# Fitting a minibinder to a nucleoside 2-deoxyribosyltransferase

How does a small protein grip a surface that is only partly greasy? Our site, on a bacterial nucleoside 2-deoxyribosyltransferase, was largely helical, with aliphatic and aromatic side chains set among hydroxyls, charges and backbone groups. Covering the nonpolar parts can favor binding, but any polar group that loses its water needs a new partner.

The target sequence: MKRIYLASPLGFATSTMAFMGDLVAALEPIVAVENPWDKTEFSEAILACSTIDSYAERIAKLEAINFEIGRSNTEMIDRSDAVFAVLDGVDVDSGTAAEIGYAFGTGKKVYGIRTDFRLAGDNLGSTVNLQIEYFIHASGGRIVSTVDDLVECGRELSSSLA

The starting binder, 69 residues long: SKIKLTKRQKAIMLAIIIFMMYGGGDLTGEELEELLLKMSEKELNKAIKKYALGAFAEVVDKNYDIEAN

Predicted structure:
């Protein structure tokens, strides 16, 4: 079964967590989903820093946790066959954008989903930031507007020989 | 069992939540903590419950004893 990394900001809000759950449920029959939001230990570690009395020590610990999150996400992308990125929002989330760039640069196919009706491109020729569009298309992927179309991207990935 | 926080630790937790989810504006994290410490513990409890969303809300509800009354 092919493996995908779900690049999204959807775990930051209760309302978007429901949509994230819908995406994972729709994709799991077809591909193995690496969802970084399943790793609740990082949110636990961040809030536990509230008990560190020294401000300097607390900031140092938070920085260390942030680097571990970054390393963990990188490892998840590295072991995935493709990245599926959620592009919803006024602008594409900066973490998602960085993960798309990394995935493209390391030879991963990138697919995007944007259900947001608002255009967020640099001009009328782009749906989202032009660099993100280029990376997605140049990787061999595409941007779709519905969950059903993203599931079809998963089927295409699953039927590929490599 | 759930963790009980001191008033100062609640101000620190709220500062972490605010900074990460909403931004600190022109304040350093330390300046934000000092401002939040001026709030009553009851106000801090309400603010933590109100502003912790998504994954943070789940962690607060699961691990911490925060009275929102």
């Amino acid at each position: 079964m092919k493996r995908i990394y779900l690049a999204s900001p959807l775990g930051f809000a209760t309302s978007t967590m429901a949509f994230m759950g819908d995406l994972v449920a729709a994709l799991e029959p077809i591909v193995a989903v690496e969802n970084p939001w399943d790793k609740t230990e990082f949110s636990e570690a961040i809030l536990a820093c509230s008990t560190i009395d020294s401000y300097a020590e607390r900031i140092a610990k938070l920085e260390a946790i942030n680097f571990e999150i970054g390393r963990s996400n990188t490892e998840m992308i590295d072991r995935s066959d493709a990245v599926f990125a959620v592009l919803d929002g006024v602008d594409v989330d900066s973490g998602t954008a960085a993960e798309i760039g990394y995935a493209f640069g390391t030879g991963k196919k990138v697919y995007g989903i944007r259900t947001d009706f608002r255009l967020a491109g640099d001009n009328l020729g782009s749906t989202v930031n032009l660099q993100i569009e280029y990376f997605i298309h140049a990787s061999g992927g595409r941007i779709v507007s519905t969950v059903d179309d993203l599931v079809e991207c998963g089927r295409e990935l699953s039927s590929s020989l490599a | 069992s759930k963790i009980k926080l001191t008033k100062r630790q609640k101000a620190i937790m709220l500062a972490i939540i605010i900074f990460m989810m909403y931004g600190g504006g022109d304040l350093t994290g330390e300046e934000l903590e000092e401002l939040l410490l001026k709030m009553s513990e009851k106000e801090l409890n309400k603010a933590i419950k109100k502003y912790a969303l998504g994954a943070f809300a789940e962690v607060v509800d699961k691990n911490y004893d925060i009275e929102a009354n």

The binder met this surface mainly through helices 1 and 4, with some help from helix 2. A script chose the substitutions, and each candidate was compared with the working design, the best one found up to that point. All structures and outcomes here were predicted by computation, and none was tested experimentally.

## 1. Binder positions 8 and 13

With lysine in place of Arg8 and alanine in place of Met13, the complex was predicted to form less readily. Arg8 had made a salt bridge and a backbone hydrogen bond with target Asp53, which lysine only brushed. Alanine scarcely reached target Leu47 and Ser50, where methionine had packed. Either loss could have explained the result.

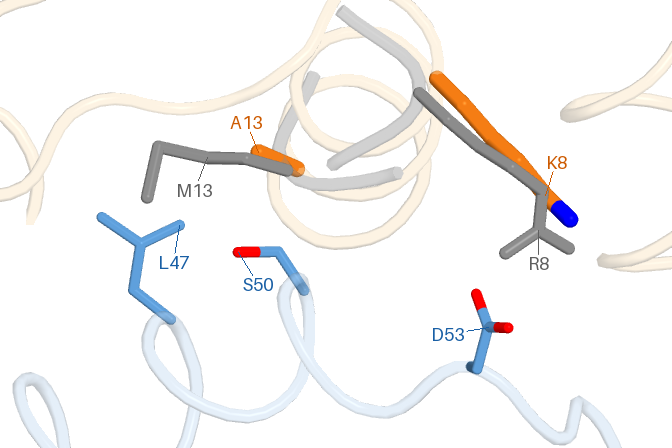
Lysine in place of Arg8 and alanine in place of Met13 near target Leu47, Ser50 and Asp53, with old side chains gray, new ones orange and target residues blue. The close-ups each come from a single predicted structure, whose polar contacts are dashed; the text goes by what most predictions agree on, which may be fewer bonds.

## 2. Binder positions 8 and 54

Lysine in place of both Arg8 and Gly54 gave far weaker predicted binding. Lys8 held no lasting contact with the target. Lys54 lay against target Met17, but glycine's backbone hydrogen bond to target Thr14 was gone. Glycine permits backbone shapes that other residues resist, which may have mattered in this loop.

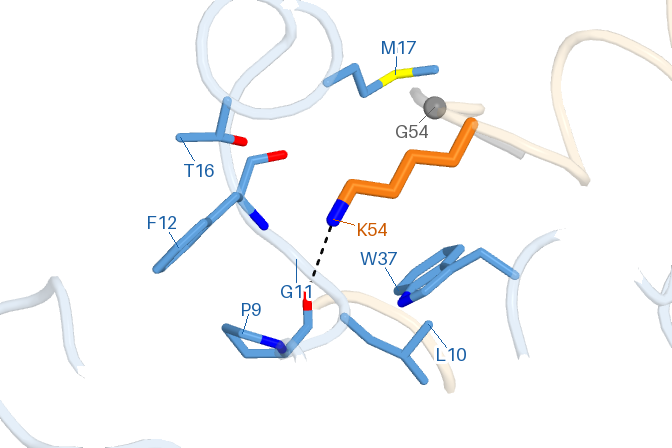
Lysine in place of Gly54, with target Gly11, Phe12, Met17, Trp37 and nearby residues.

## 3. Binder positions 33 and 56

Tyrosine in place of both Glu33 and Phe56 rendered the binder far less potent in the model. Glu33 had paired with target Arg58, and Phe56 had rested on target Ser43, Ile46 and Leu47. The candidate could not be placed reliably on the target, so there were no new contacts to interpret.

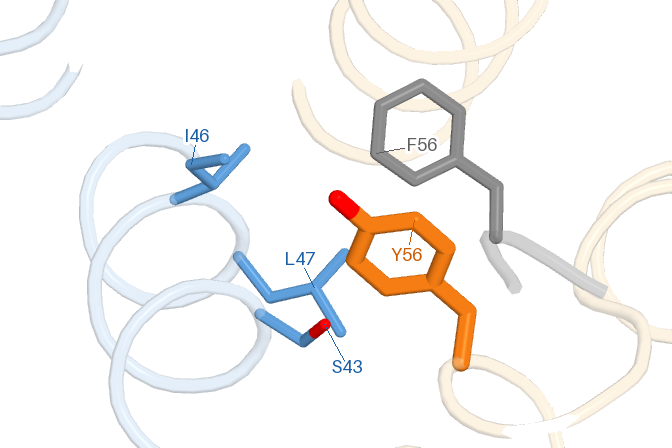
Tyrosine in place of Phe56, beside target Ser43, Ile46 and Leu47.

## 4. Binder positions 3 and 55

According to the prediction, the candidate with lysine in place of Ile3 and glutamine in place of Ala55 bound better than the working design. Lys3 merely grazed target Thr51. Gln55 kept alanine's backbone hydrogen bond to target Gly11 and its packing on target Trp37. It also reached target Thr40 and Ser43, and hydrogen-bonded to Ser43 and the Trp37 backbone. An amide suits such a polar niche, so glutamine seemed the likelier contributor, though it was not tested alone. Both substitutions were carried forward.

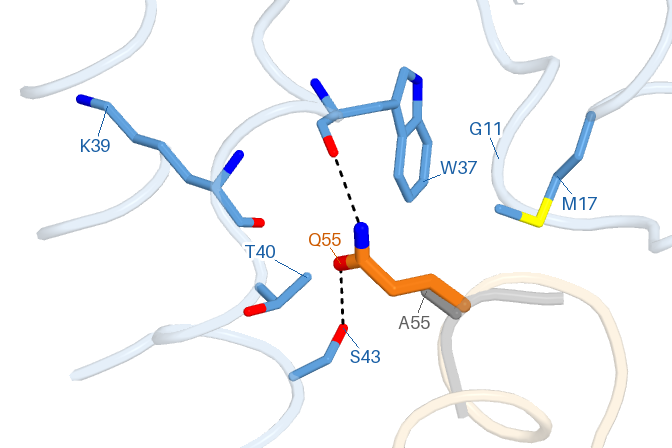
Glutamine in place of Ala55, among target Gly11, Met17, Trp37, Lys39, Thr40 and Ser43.

## 5. Binder position 30

With arginine in place of Glu30, the complex was expected to form about as readily. Both side chains lay against target Tyr55, suggesting that this contact cared little about the sign of the charge. Glutamate stayed.

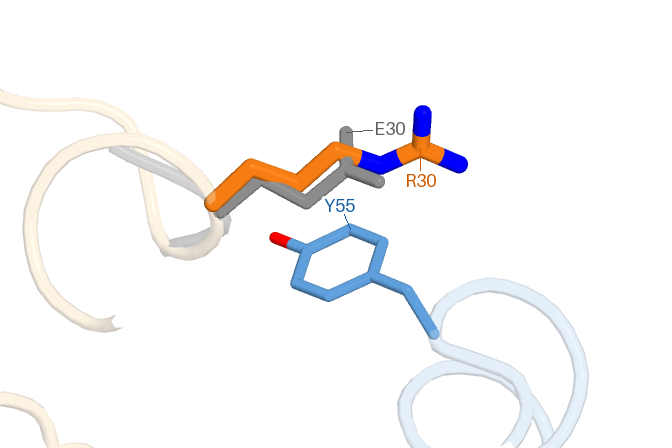
Arginine in place of Glu30, next to target Tyr55.

## 6. Binder position 30

Isoleucine in place of Glu30 left modelled binding about the same. It too leaned on target Tyr55. Acidic, basic and nonpolar residues had now served alike, presumably because each offered some hydrocarbon to the ring. The working design was unchanged.

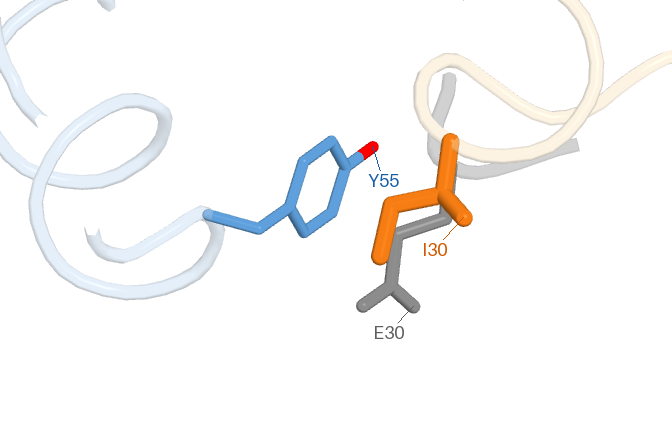
Isoleucine in place of Glu30, next to target Tyr55.

## 7. Binder positions 29 and 59

Threonine in place of Gly29 and histidine in place of Val59 lowered the binder's predicted potency. Thr29 gained a hydrogen bond to target Tyr55. His59 kept valine's packing on target Ser43, Glu44 and Leu47, and hydrogen-bonded to Ser43 and the backbone of target Thr40.

But binder Gly54 and Gln55 lost their backbone bonds to target Thr14 and Gly11, and binder Met13 left target Leu47. The new hydrogen bonds apparently did not make up for those losses.

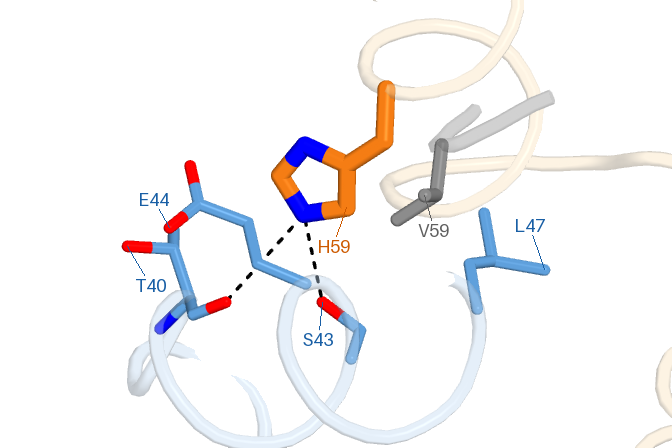
Histidine in place of Val59, with target Thr40, Ser43, Glu44 and Leu47.

## 8. Binder positions 53 and 59

The candidate with alanine in place of Leu53 and isoleucine in place of Val59 was predicted to bind better than the working design. Leucine had only skimmed target Phe12, Ala13 and Thr14, and alanine still skimmed Phe12 and Thr14. Ile59 packed on the same target residues as valine: Ser43, Glu44 and Leu47. Its extra carbon may have improved the fit, or the loop may have preferred less bulk; the contacts did not settle it. Both substitutions were kept.

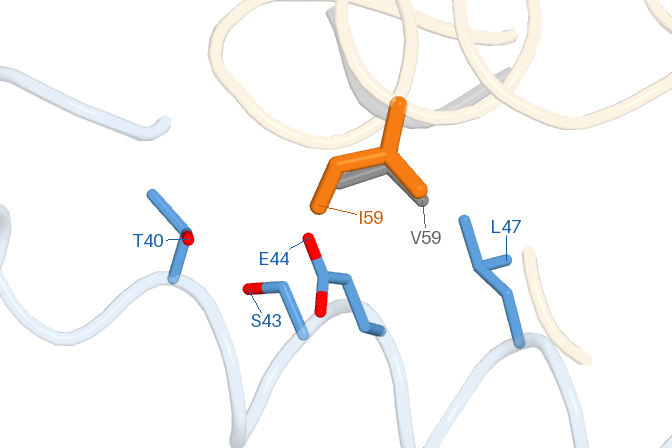
Isoleucine in place of Val59, with target Thr40, Ser43, Glu44 and Leu47.

## 9. Binder position 55

With proline in place of Gln55, the modelled complex formed less readily. Proline has neither a backbone NH nor a polar side chain. It still packed on target Trp37, but all of glutamine's hydrogen bonds vanished, as did the bond from binder Gly54 to target Thr14. These losses probably outweighed a new contact between binder Met21 and target Phe12.

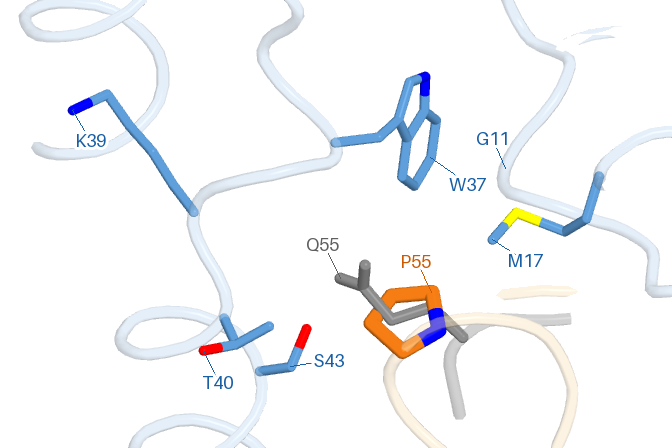
Proline in place of Gln55, among target Gly11, Met17, Trp37, Lys39, Thr40 and Ser43.

## 10. Binder positions 13 and 17

Aspartate in place of Met13 and valine in place of Ile17 made predicted binding much weaker. Both original residues had covered target Leu47, and Met13 also met target Ser50. No trustworthy arrangement of the complex emerged. A carboxylate is costly to bury against leucine, which offered one possible explanation, but the shorter valine could have contributed.

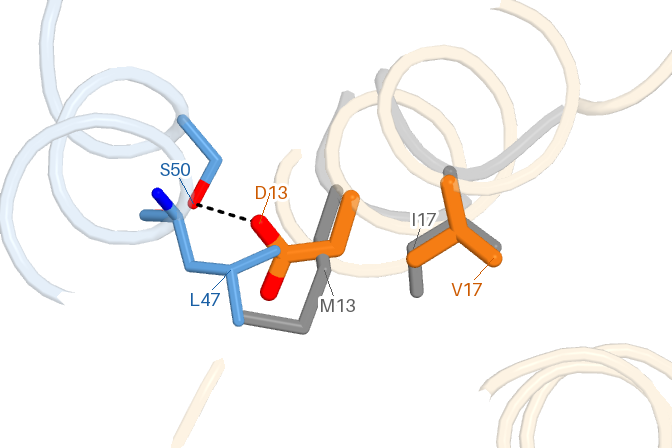
Aspartate in place of Met13 and valine in place of Ile17, near target Leu47 and Ser50.

## 11. Binder position 60

Lysine in place of Val60 rendered the binder about equally potent in the prediction. Either residue made only glancing contact with target Leu47, consistent with a tolerant position at the rim. Binder Tyr64 gained a hydrogen bond to the backbone of target Ala48, while binder Ile17 and Glu33 lost some packing. Valine stayed.

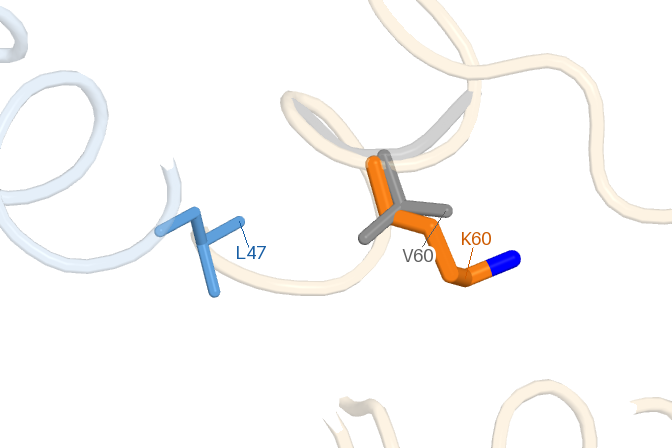
Lysine in place of Val60, near target Leu47.

## 12. Binder positions 53 and 64

According to the model, the candidate with valine in place of Ala53 and leucine in place of Tyr64 bound worse than the working design. Val53 only brushed target Phe12, Ala13 and Thr14, while Leu64 gave up tyrosine's light touch on target Glu44, Leu47 and Ala48. Such faint contacts did not clearly explain the decline.

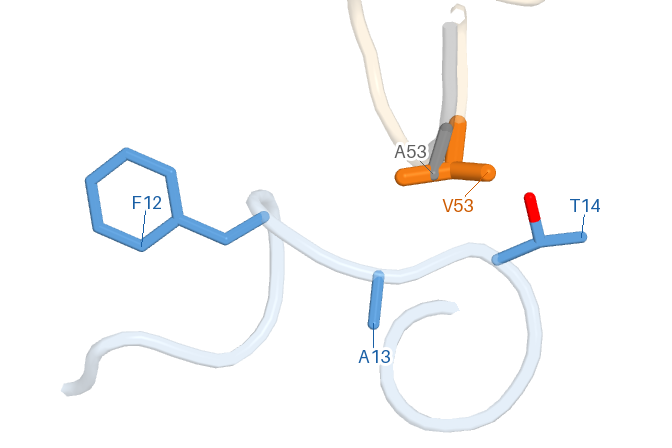
Valine in place of Ala53, near target Phe12, Ala13 and Thr14.

## 13. Binder position 56

With asparagine in place of Phe56, the complex was predicted to form about as readily. Asparagine retained packing on target Leu47 but lost target Ser43 and Ile46. Binder Tyr64 gained a hydrogen bond to the backbone of target Ala48, perhaps compensating. The ring thus appeared dispensable here, although the working design kept it.

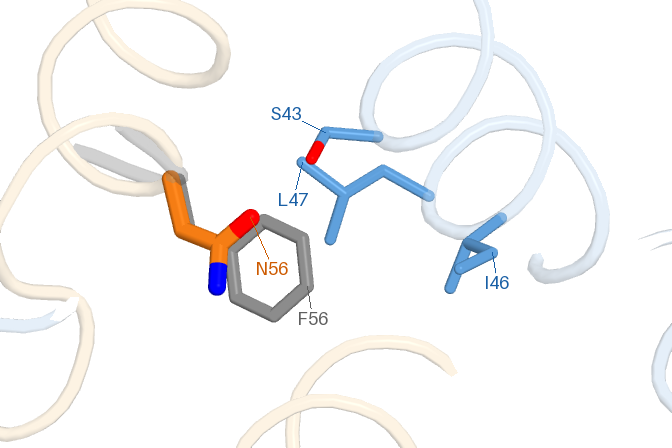
Asparagine in place of Phe56, beside target Ser43, Ile46 and Leu47.

## 14. Binder positions 9 and 53

Tryptophan in place of Gln9 and lysine in place of Ala53 gave much poorer computed binding. Gln9 had rested on target Thr51, and Ala53 had sat at the edge of target Phe12 and Thr14. Both replacements added bulk, but the model found no dependable docking, so the cause remained open.

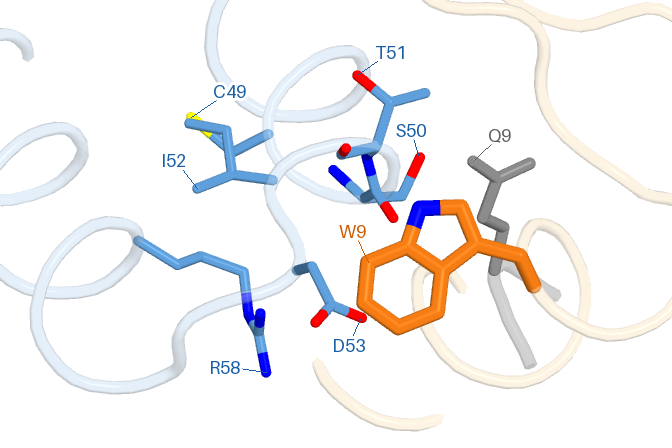
Tryptophan in place of Gln9, laid onto the earlier design's pose near target Cys49, Ser50, Thr51, Ile52, Asp53 and Arg58.

## 15. Binder position 9

Tyrosine in place of Gln9 left the binder's predicted potency about where it had been. Tyrosine extended the packing from target Thr51 to target Ser50 and Asp53, and hydrogen-bonded to Asp53. An aromatic ring evidently could fit, but the added contacts brought no clear benefit, perhaps because they replaced equally good ones with water. Glutamine stayed.

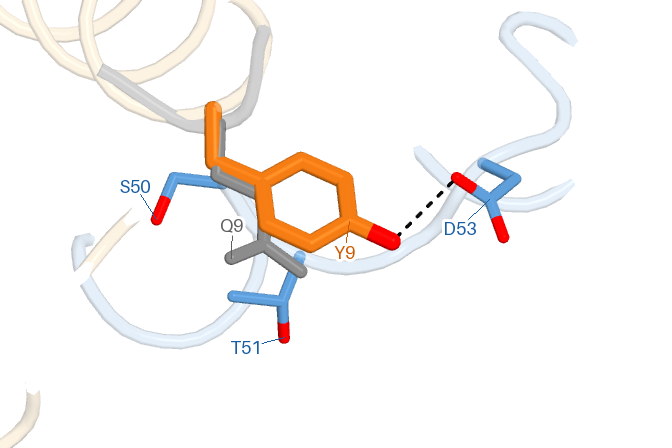
Tyrosine in place of Gln9, with target Ser50, Thr51 and Asp53.

## 16. Binder position 55

The candidate with tryptophan in place of Gln55 was predicted to bind worse than the working design. It preserved the backbone bond to target Gly11 and packed on target Gly11, Met17, Trp37 and Thr40. However, the hydrogen bonds to target Ser43 and the Trp37 backbone disappeared. Alongside proline, this suggested that the niche valued glutamine's polar reach over added nonpolar surface.

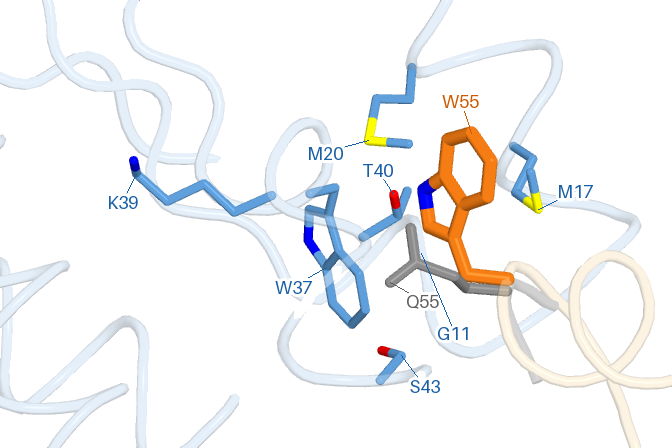
Tryptophan in place of Gln55, among target Gly11, Met17, Trp37, Thr40, Ser43 and nearby residues.

## 17. Binder positions 33 and 58

With arginine in place of Glu33 and alanine in place of Glu58, the complex was expected to form less readily. The salt bridge to target Arg58 gave way to neighboring positive charges, and binder Arg8 lost its own bridge to target Asp53. Ala58 no longer reached target Met17. Repulsion was a plausible cause, though the lost packing could also have counted.

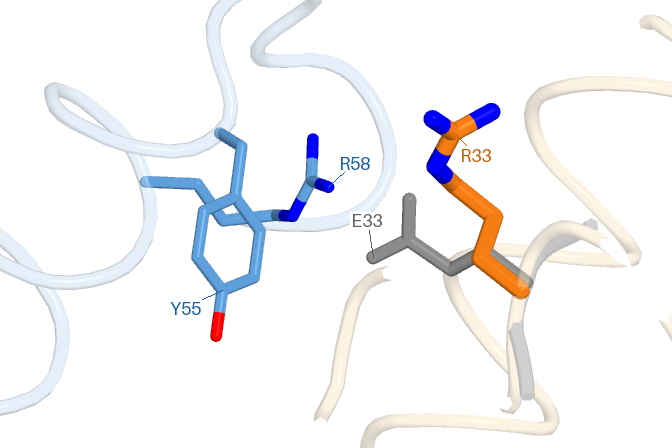
Arginine in place of Glu33, near target Tyr55 and Arg58.

## 18. Binder positions 5 and 33

Isoleucine in place of Leu5 and tryptophan in place of Glu33 weakened predicted binding. Position 5 remained marginal, near target Thr51. Glu33 had packed on target Tyr55 and paired with target Arg58, whereas tryptophan only grazed them. Every replacement of this glutamate had now accompanied a decline, though always together with a second substitution.

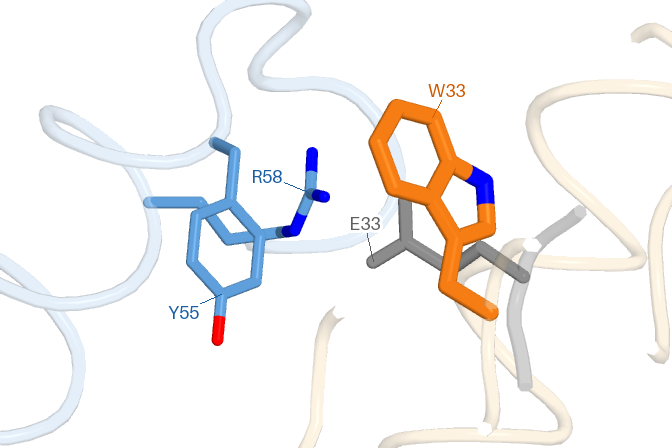
Tryptophan in place of Glu33, near target Tyr55 and Arg58.

## 19. Binder position 20

Leucine in place of Met20 rendered the binder more potent in the prediction. By this stage methionine had only a slight contact with target Ile46. Leucine packed on target Phe12 instead, and binder Phe56 joined it there. Binder Met13 and Ile17 lost their packing on target Leu47, and binder Glu58 left target Met17. The new nonpolar cluster around the Phe12 ring apparently outweighed those losses, and the substitution was kept.

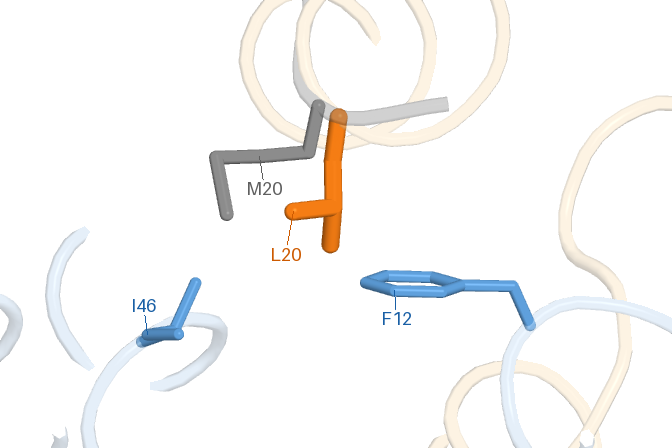
Leucine in place of Met20, with target Phe12 and Ile46.

## What this target wanted from a binder

That last candidate was the best overall, with far better predicted binding than the starting design and a confidently modelled interface. It carried lysine in place of Ile3, leucine in place of Met20, alanine in place of Leu53, glutamine in place of Ala55 and isoleucine in place of Val59.

The final sequence: SKKKLTKRQKAIMLAIIIFLMYGGGDLTGEELEELLLKMSEKELNKAIKKYAAGQFAEIVDKNYDIEAN

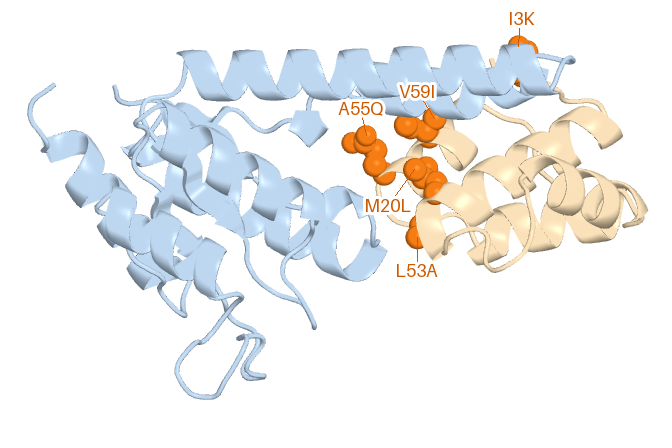
The whole final complex, with the target pale blue, the binder pale orange and side chains that differ from the start as orange spheres.

At one end of the site, the predictions favored complementary charges: binder Arg8 against target Asp53, and binder Glu33 against target Arg58. At the other, they favored glycine at binder position 54 and glutamine at 55, with backbone bonds to target Thr14 and Gly11 and the amide reaching target Ser43 and Trp37.

For packing, they favored aliphatic side chains: binder Leu20 on target Phe12, and binder Ile59 on target Ser43, Glu44 and Leu47. Binder Met13 covered target Ser50, as did binder Ile12 and Ile16, which were never varied. Alanine at binder position 53 also belonged to the favored design. Only the benefits of Leu20 over methionine and of Gln55 over proline or tryptophan were isolated by single substitutions. Binder positions 9, 30, 56 and 60 each tolerated at least one quite different residue.

The predictions argued against proline or tryptophan at binder position 55. Less directly, since these came in pairs, they argued against replacing Arg8 or Glu33, shrinking or charging Met13, and accepting new side-chain contacts at the expense of the backbone hydrogen bonds made by Gly54 and Gln55.